Reading an antibody interface on a TonB family protein, one substitution at a time

Our target is a TonB family protein from Mucilaginibacter, and the binder is an antibody Fv, a heavy and a light variable domain. TonB proteins are best known for passing energy to transporters in the outer membrane of Gram-negative bacteria. Structures and outcomes here are computed, not measured: every effect I report rests on how a structure prediction model scores the interface.

Target sequence: MNYKKITKALAQKLAKAALLTLMATSVCSASFAQAKTDDEPVYTTVEKLPRFPGDISGFIQYLKENLKYPEAAKKVKKEGRVNVTFIVEKDGSITDVHSVGRTEPLLVDEAVRVIKASPRWTAGSQDGKKVRVRYTVPVVFALKS

Starting design, heavy then light chain: VH: QVQLVQSGAEVKKPGESVKVSCKASGYDLFFFETHWVRQAPGQGLEWMGWIFTFFDITQYNEKFKGRVTITADKSTSTAYMELSSLRSEDTAVYYCARFFLAEFYWGQGTTVTVSS VL: DIQMTQSPSSLSASVGDRVTITCKASQNIDKILAWYQQKPGKAPKLLISSATRLQSGVPSRFSGSGSGTDFTLTISSLQPEDFATYFCQQNLGLSTTFGQGTKVEIK

Co-folded model of the target and the binder:
Amino acid sequence: MNYKKITKALAQKLAKAALLTLMATSVCSASFAQAKTDDEPVYTTVEKLPRFPGDISGFIQYLKENLKYPEAAKKVKKEGRVNVTFIVEKDGSITDVHSVGRTEPLLVDEAVRVIKASPRWTAGSQDGKKVRVRYTVPVVFALKS
Amino acid sequence: QVQLVQSGAEVKKPGESVKVSCKASGYDLFFFETHWVRQAPGQGLEWMGWIFTFFDITQYNEKFKGRVTITADKSTSTAYMELSSLRSEDTAVYYCARFFLAEFYWGQGTTVTVSS
Amino acid sequence: DIQMTQSPSSLSASVGDRVTITCKASQNIDKILAWYQQKPGKAPKLLISSATRLQSGVPSRFSGSGSGTDFTLTISSLQPEDFATYFCQQNLGLSTTFGQGTKVEIK
């Protein structure tokens, strides 16, 4: 009885099973990651906060270049500070974007738009792991005379 | 870390002007609103205005508009508040503060005394 | 232009008393309100942000409540170090305004 031939056949079967398990694990991991993102807690306090590309200076430059003062607001000289809250996802994408507090209706849509249009952020982290973080930033609309 | 260090106390006569400085360290004041608030002896806090240097925007409390000028110098990381045509009722402690997300980080205050 | 009306202007209380201070905003400011404590000769100290969020290092006897136009700061059991002046502040618009202050004095 050739023990080496039997052993080789068994090893090939185990290798094929390991490959199928790896493929199934990869599919389950991708599905689980998507479902886990939908179910996972949203932090408001973390060890490392989310960061915009170039940090605060990059964010302010982004607003300067991309904020479009609404013409209707400009015509009636409406000004304000719109606080925009959103979730920075673990992949740095922005979700659940809306204003907080009572704000000028003529300004809210642009404040929300410019934050939604931001590039991908660096996610916040807790205990060395990326987490979903609710973050809030002010968007200032002031007319320069 | 974050510090706002204001200039020293001043004694002025009515009709003069005062210019208070506020040097920021531990952050770049260019990217934050810097507010000025005063407090007369035994009185409450009175907001005077703010500057956002990056956008070159200033806002003033209408009570002080025409007498107050708020400026900043990015190269020295210093904000300034100048109050002109001083009166005895302008005797107060003047504070600068960094504002972000509804929070003030305060300087130590500058006492300005206006007396004849 | 948002006015903050704070009451009372002063109160006398004993150690151990429950103290309640109110602020009313002239318009809806949601929860964009802060509470400060100030002792003589010192800059104000932030106690509560966003109407209800207790700051790190602030004793749990301090609490804030309210939304919209009516806000309350409560000290559940007054301590000797709590005799001070308390201010509310709104930061919704381009201007900020403070309440007139409430001086809490020892009875």

I write H: for the binder's heavy chain and L: for its light chain; a residue without a prefix belongs to the target. Numbers simply run along each chain.

In the starting model, the heavy chain sits over a target helix. H:F31, H:F54 and H:F55 all pack on I60, with H:F54 and H:F55 also reaching K64, while H:F32 covers I56. Beside this greasy patch, H:E33 forms a salt bridge with R81, on a strand. H:I57 touches A142, and H:L101 packs on V137. The light chain covers the neighboring loops and strand edge: L:D30 meets G101, L:L92 packs on R102, L:G93 makes a backbone hydrogen bond to R81, and L:L94 rests on E79 and G80. So the target offers an oily helix face next to positively charged arginines. Each mutant below carries one substitution and is compared with the current lead, which at first is this design.

1. The first mutant is H:H35E, at the end of CDR-H1. Introduced into this binder, H:H35E is predicted to be a large setback for binding, so the lead is unchanged. H:H35 has no steady contact with the target, and the model can't place the mutant with confidence. The contacts therefore don't explain the loss; perhaps the added negative charge disturbs the binder itself.

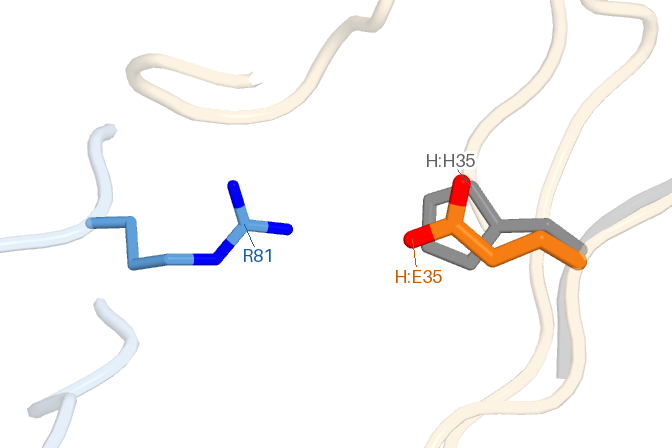
Close-up of H:H35E laid onto the earlier design's pose, with the old side chain in gray, the new one in orange and target R81 in blue. Each close-up shows one of several predicted models, with close polar atoms joined by dashes; the text follows the consensus of the predictions, so the two can differ.

2. Next comes H:I57R, in CDR-H2. Summary for H:I57R: a predicted setback, and the lead stays put. H:I57 packs on A142, a small apolar residue. With arginine there, the model offers no reliable pose, so we can't list new contacts. A likely reason is that a long, charged side chain is a poor swap for a greasy one beside an alanine.

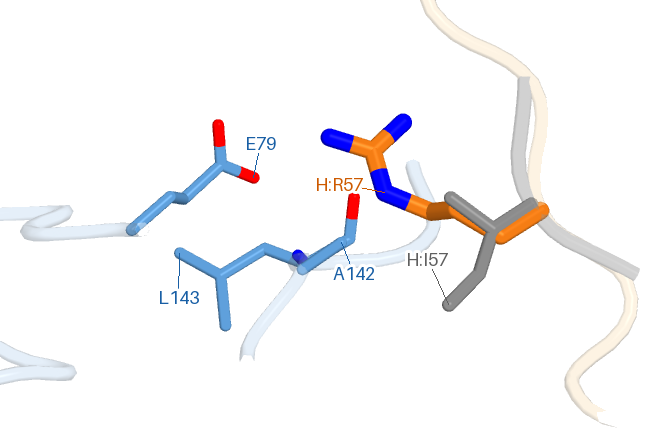
Close-up of H:I57R laid onto the earlier design's pose, with target E79, A142 and L143.

3. Now the light chain, with L:Q27W in CDR-L1. If I had to sum up L:Q27W in a word, it'd be better, as a prediction, and it becomes the current lead. L:Q27 makes no steady contact with the target, whereas L:W27 packs on R102. Nearby, L:N28 gains a backbone-to-backbone hydrogen bond with R102, L:I32 packs on N83, and the backbone of L:L92 bonds to N83. Tryptophan's broad aromatic surface probably suits the long arginine side chain.

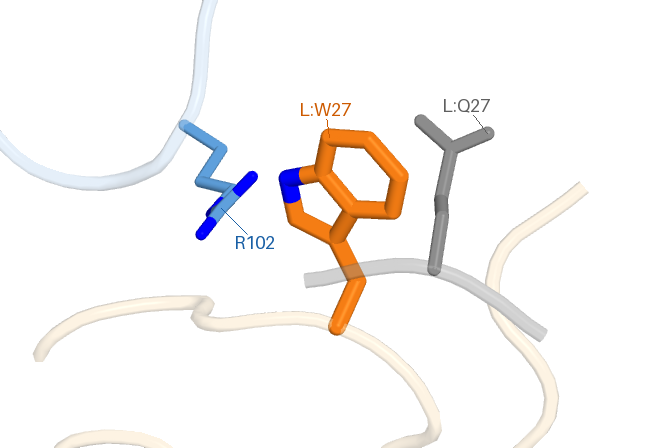
Close-up of L:Q27W with target R102.

4. With L:W27 in place, the next mutant is H:E33I, in CDR-H1. What the H:E33I variant does to binding, relative to the current lead, is reduce it greatly, according to the model. It is not carried forward. H:E33 holds a salt bridge with R81, and the mutant has no trustworthy pose. Isoleucine has no charge to pair with an arginine, which is the likely cost.

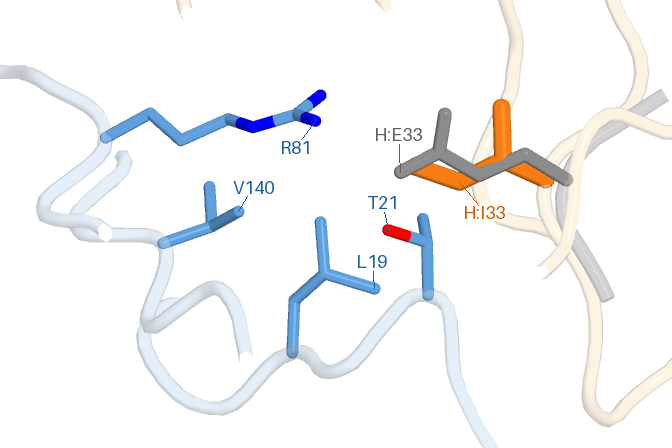
Close-up of H:E33I with target L19, T21, R81 and V140.

5. Back to the light chain for L:W27Y, which trades one aromatic for another. Introduced into this binder, L:W27Y is predicted to be a large setback for binding, and the lead keeps its tryptophan. L:Y27 still packs on R102, but the backbone hydrogen bond between L:N28 and R102 disappears. Tyrosine's smaller ring system may hold this loop less well against the arginine.

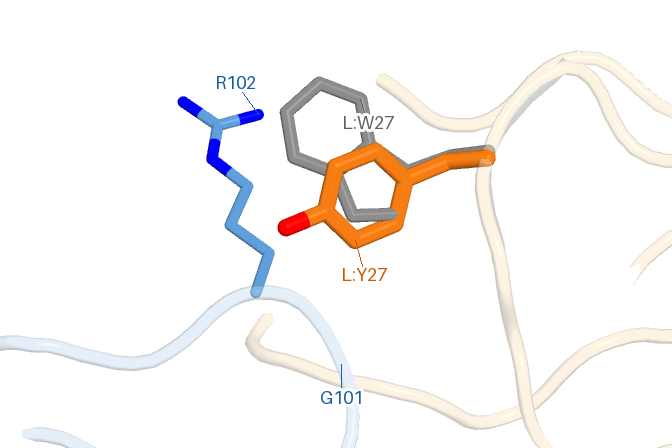
Close-up of L:W27Y, the old binder laid onto the new pose, with target G101 and R102.

6. The sixth mutant is H:L101G, in CDR-H3. Summary for H:L101G: a large setback, as modelled, and the lead remains. In the current lead H:L101 packs on Y135; glycine makes no steady contact, and the whole pose shifts. The backbone of L:N91 gains a hydrogen bond to R81, but the bonds from L:N28 to R102 and L:L92 to N83 are lost. Glycine has no side chain to pack with and makes a loop more flexible, either of which could contribute.

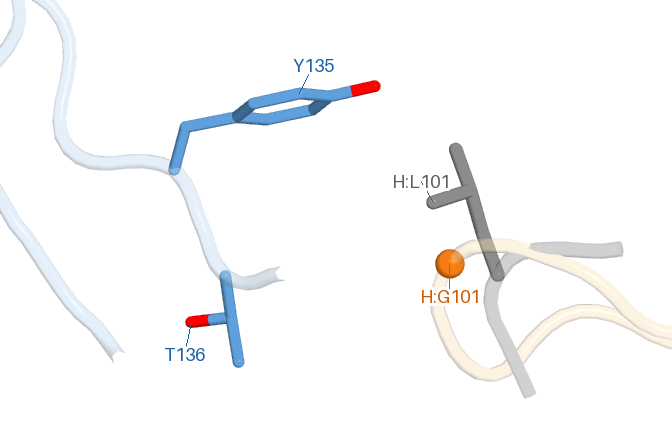
Close-up of H:L101G with target Y135 and T136.

7. Then H:F31Y, in CDR-H1, which adds a single hydroxyl group. If I had to sum up H:F31Y in a word, it'd be better, on the model's prediction, and it joins L:W27 in the current lead. The listed contacts are the same before and after: packing on S57 and I60. They don't account for the gain. What we can say is that tyrosine keeps the aromatic ring while adding some polarity, which may be welcome near a serine.

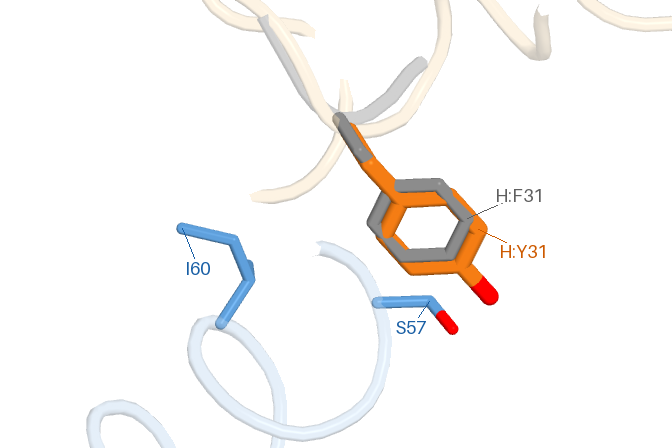
Close-up of H:F31Y with target S57 and I60.

8. Against this lead comes L:L92D, in CDR-L3. What the L:L92D variant does to binding, relative to the current lead, is reduce it, by prediction, so leucine stays. The aspartate does form a salt bridge with R102 and still packs on G101 and R102. But the backbone bond from position 92 to N83 goes, as do the L:N28 bond to R102 and the packing of L:I32 on N83. Some heavy-chain packing appears on R81 and V140, while H:F55 loses K64. The new charge pair probably doesn't repay the rearrangement.

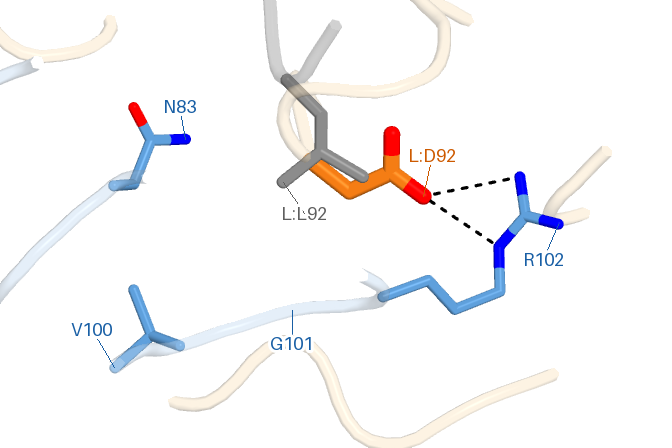
Close-up of L:L92D with target N83, V100, G101 and R102.

9. One residue earlier in the same loop is L:N91T. Introduced into this binder, L:N91T is predicted to be a setback for binding, and the lead stands. L:N91 only grazes R81; with threonine, the backbone here hydrogen-bonds to R81, and L:N28 and L:L94 gain arginine packing. In exchange, L:L92 loses its backbone bond to N83 and its packing on R102. The loss of those neighboring contacts is a plausible reason, though the mixed picture leaves room for doubt.

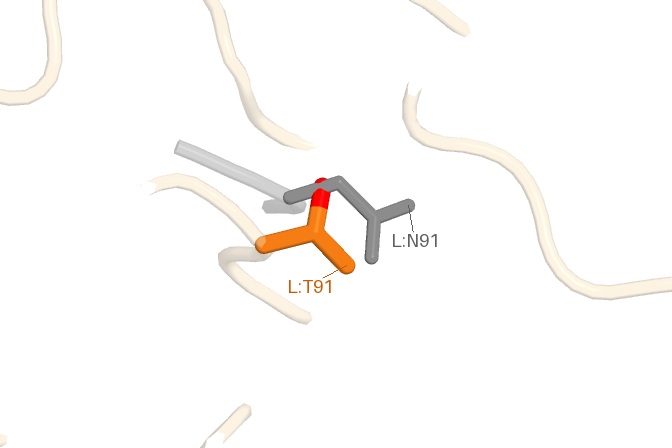
Close-up of L:N91T, where no target residue is close enough to be drawn.

10. We return to CDR-H2 for H:F54A. Summary for H:F54A: a setback, in the model's estimate, and it is dropped. H:F54 packs on I60, Q61 and K64. Alanine keeps only a backbone hydrogen bond to K64, while H:F55 picks up packing on L63. The likely reason is size: alanine is too small to cover what the phenylalanine covers.

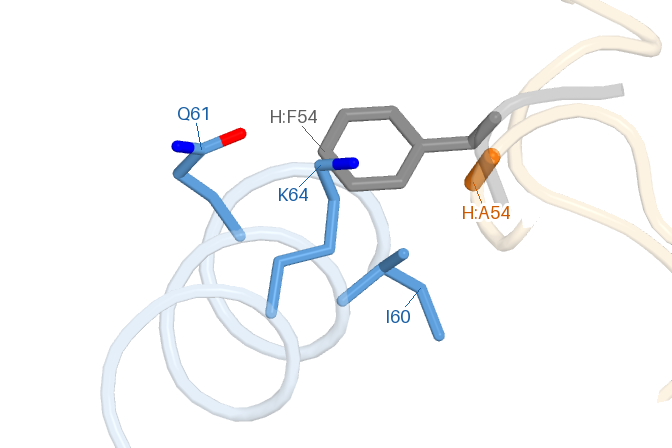
Close-up of H:F54A with target I60, Q61 and K64.

11. The same position takes a larger greasy residue in H:F54L. If I had to sum up H:F54L in a word, it'd be worse, again as predicted, so phenylalanine remains in the lead. Leucine still packs on I60 and K64 but no longer on Q61. It is apolar, yet it lacks the flat aromatic ring, and that may be why it falls short.

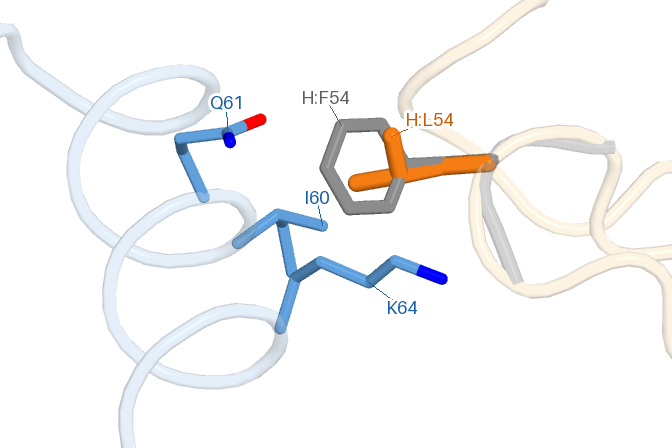
Close-up of H:F54L, the old binder laid onto the new pose, with target I60, Q61 and K64.

12. Next door is H:F55Q. What the H:F55Q variant does to binding, relative to the current lead, is reduce it greatly, as computed, and it goes no further. H:F55 packs on I60 and K64, and the mutant can't be placed with confidence. Glutamine's polar amide is probably a poor replacement for an aromatic ring against the oily helix face.

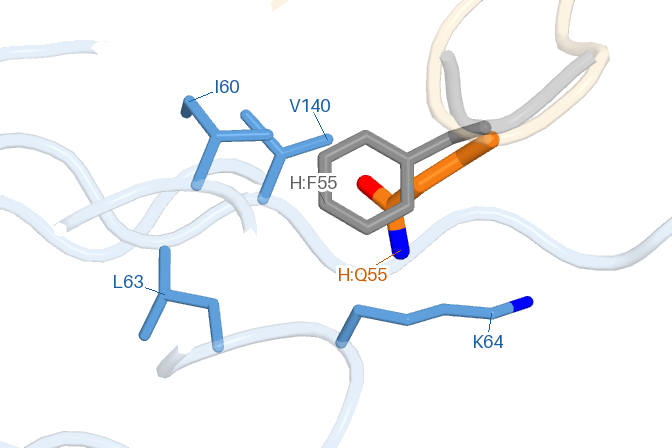
Close-up of H:F55Q laid onto the earlier design's pose, with target I60, L63, K64 and V140.

13. L:W27Y now appears again, this time in a lead that also carries H:Y31. Introduced into this binder, L:W27Y is predicted to be a setback for binding, and tryptophan is kept. Once more tyrosine packs on R102 and the L:N28 bond to R102 vanishes; here L:I32 also lets go of N83. The inference from the first test still fits: the smaller aromatic supports this region less well.

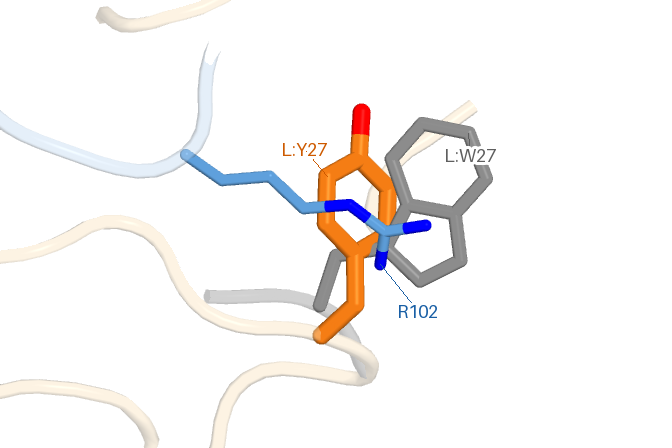
Close-up of L:W27Y, the old binder laid onto the new pose, with target R102.

14. The last mutant is H:A102Y, in CDR-H3. Summary for H:A102Y: an improvement, by the model's reckoning, and it is adopted. H:A102 has no steady target contact. H:Y102 packs on N83, T136, V137 and P138, and its side chain hydrogen-bonds to N83 and to the backbone of V137. The backbone of L:N91 also gains a bond to R81. A large ring with a hydroxyl can offer both packing and hydrogen bonding, which likely explains the gain.

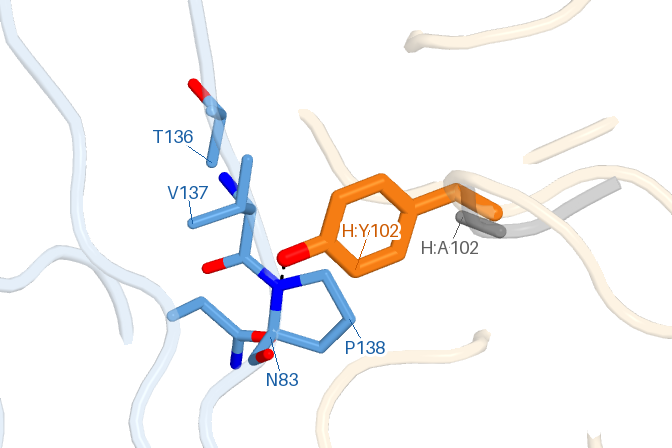
Close-up of H:A102Y with target N83, T136, V137 and P138.

The overall best is therefore the starting design plus L:Q27W, H:F31Y and H:A102Y, predicted to be far better than where we began.

Final design, heavy then light chain: VH: QVQLVQSGAEVKKPGESVKVSCKASGYDLFYFETHWVRQAPGQGLEWMGWIFTFFDITQYNEKFKGRVTITADKSTSTAYMELSSLRSEDTAVYYCARFFLYEFYWGQGTTVTVSS VL: DIQMTQSPSSLSASVGDRVTITCKASWNIDKILAWYQQKPGKAPKLLISSATRLQSGVPSRFSGSGSGTDFTLTISSLQPEDFATYFCQQNLGLSTTFGQGTKVEIK

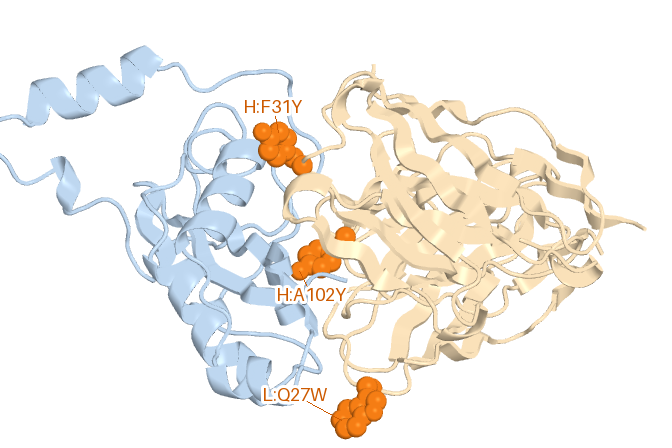
The whole final complex, with the target in pale blue, the binder in pale orange and the side chains that differ from the start as orange spheres.

So what does this target want from a binder? Against the helix around I60 and K64, the predictions favor aromatics: phenylalanine at H:54 over leucine or alanine, phenylalanine at H:55 over glutamine, and tyrosine at H:31 over phenylalanine, though the contacts don't show why. Beside R81, they favor keeping the acid at H:33. Near A142, they favor isoleucine at H:57 over arginine.

Along the strand from Y135 to P138, they favor tyrosine at H:102, which both packs and hydrogen-bonds. Leucine at H:101 is favored over glycine, although in the final model it is no longer among the listed contacts, so its role may be partly to shape the loop.

At R102, they favor tryptophan at L:27 over glutamine or tyrosine. Leucine at L:92 and asparagine at L:91 do better than aspartate and threonine, perhaps because they leave the loop's bonds to the target in better order. The things to avoid are losing aromatic bulk over the helix, removing the charge that faces R81, and assuming that a new salt bridge must help. An acid at H:35 is also disfavored, for reasons the contacts don't reveal.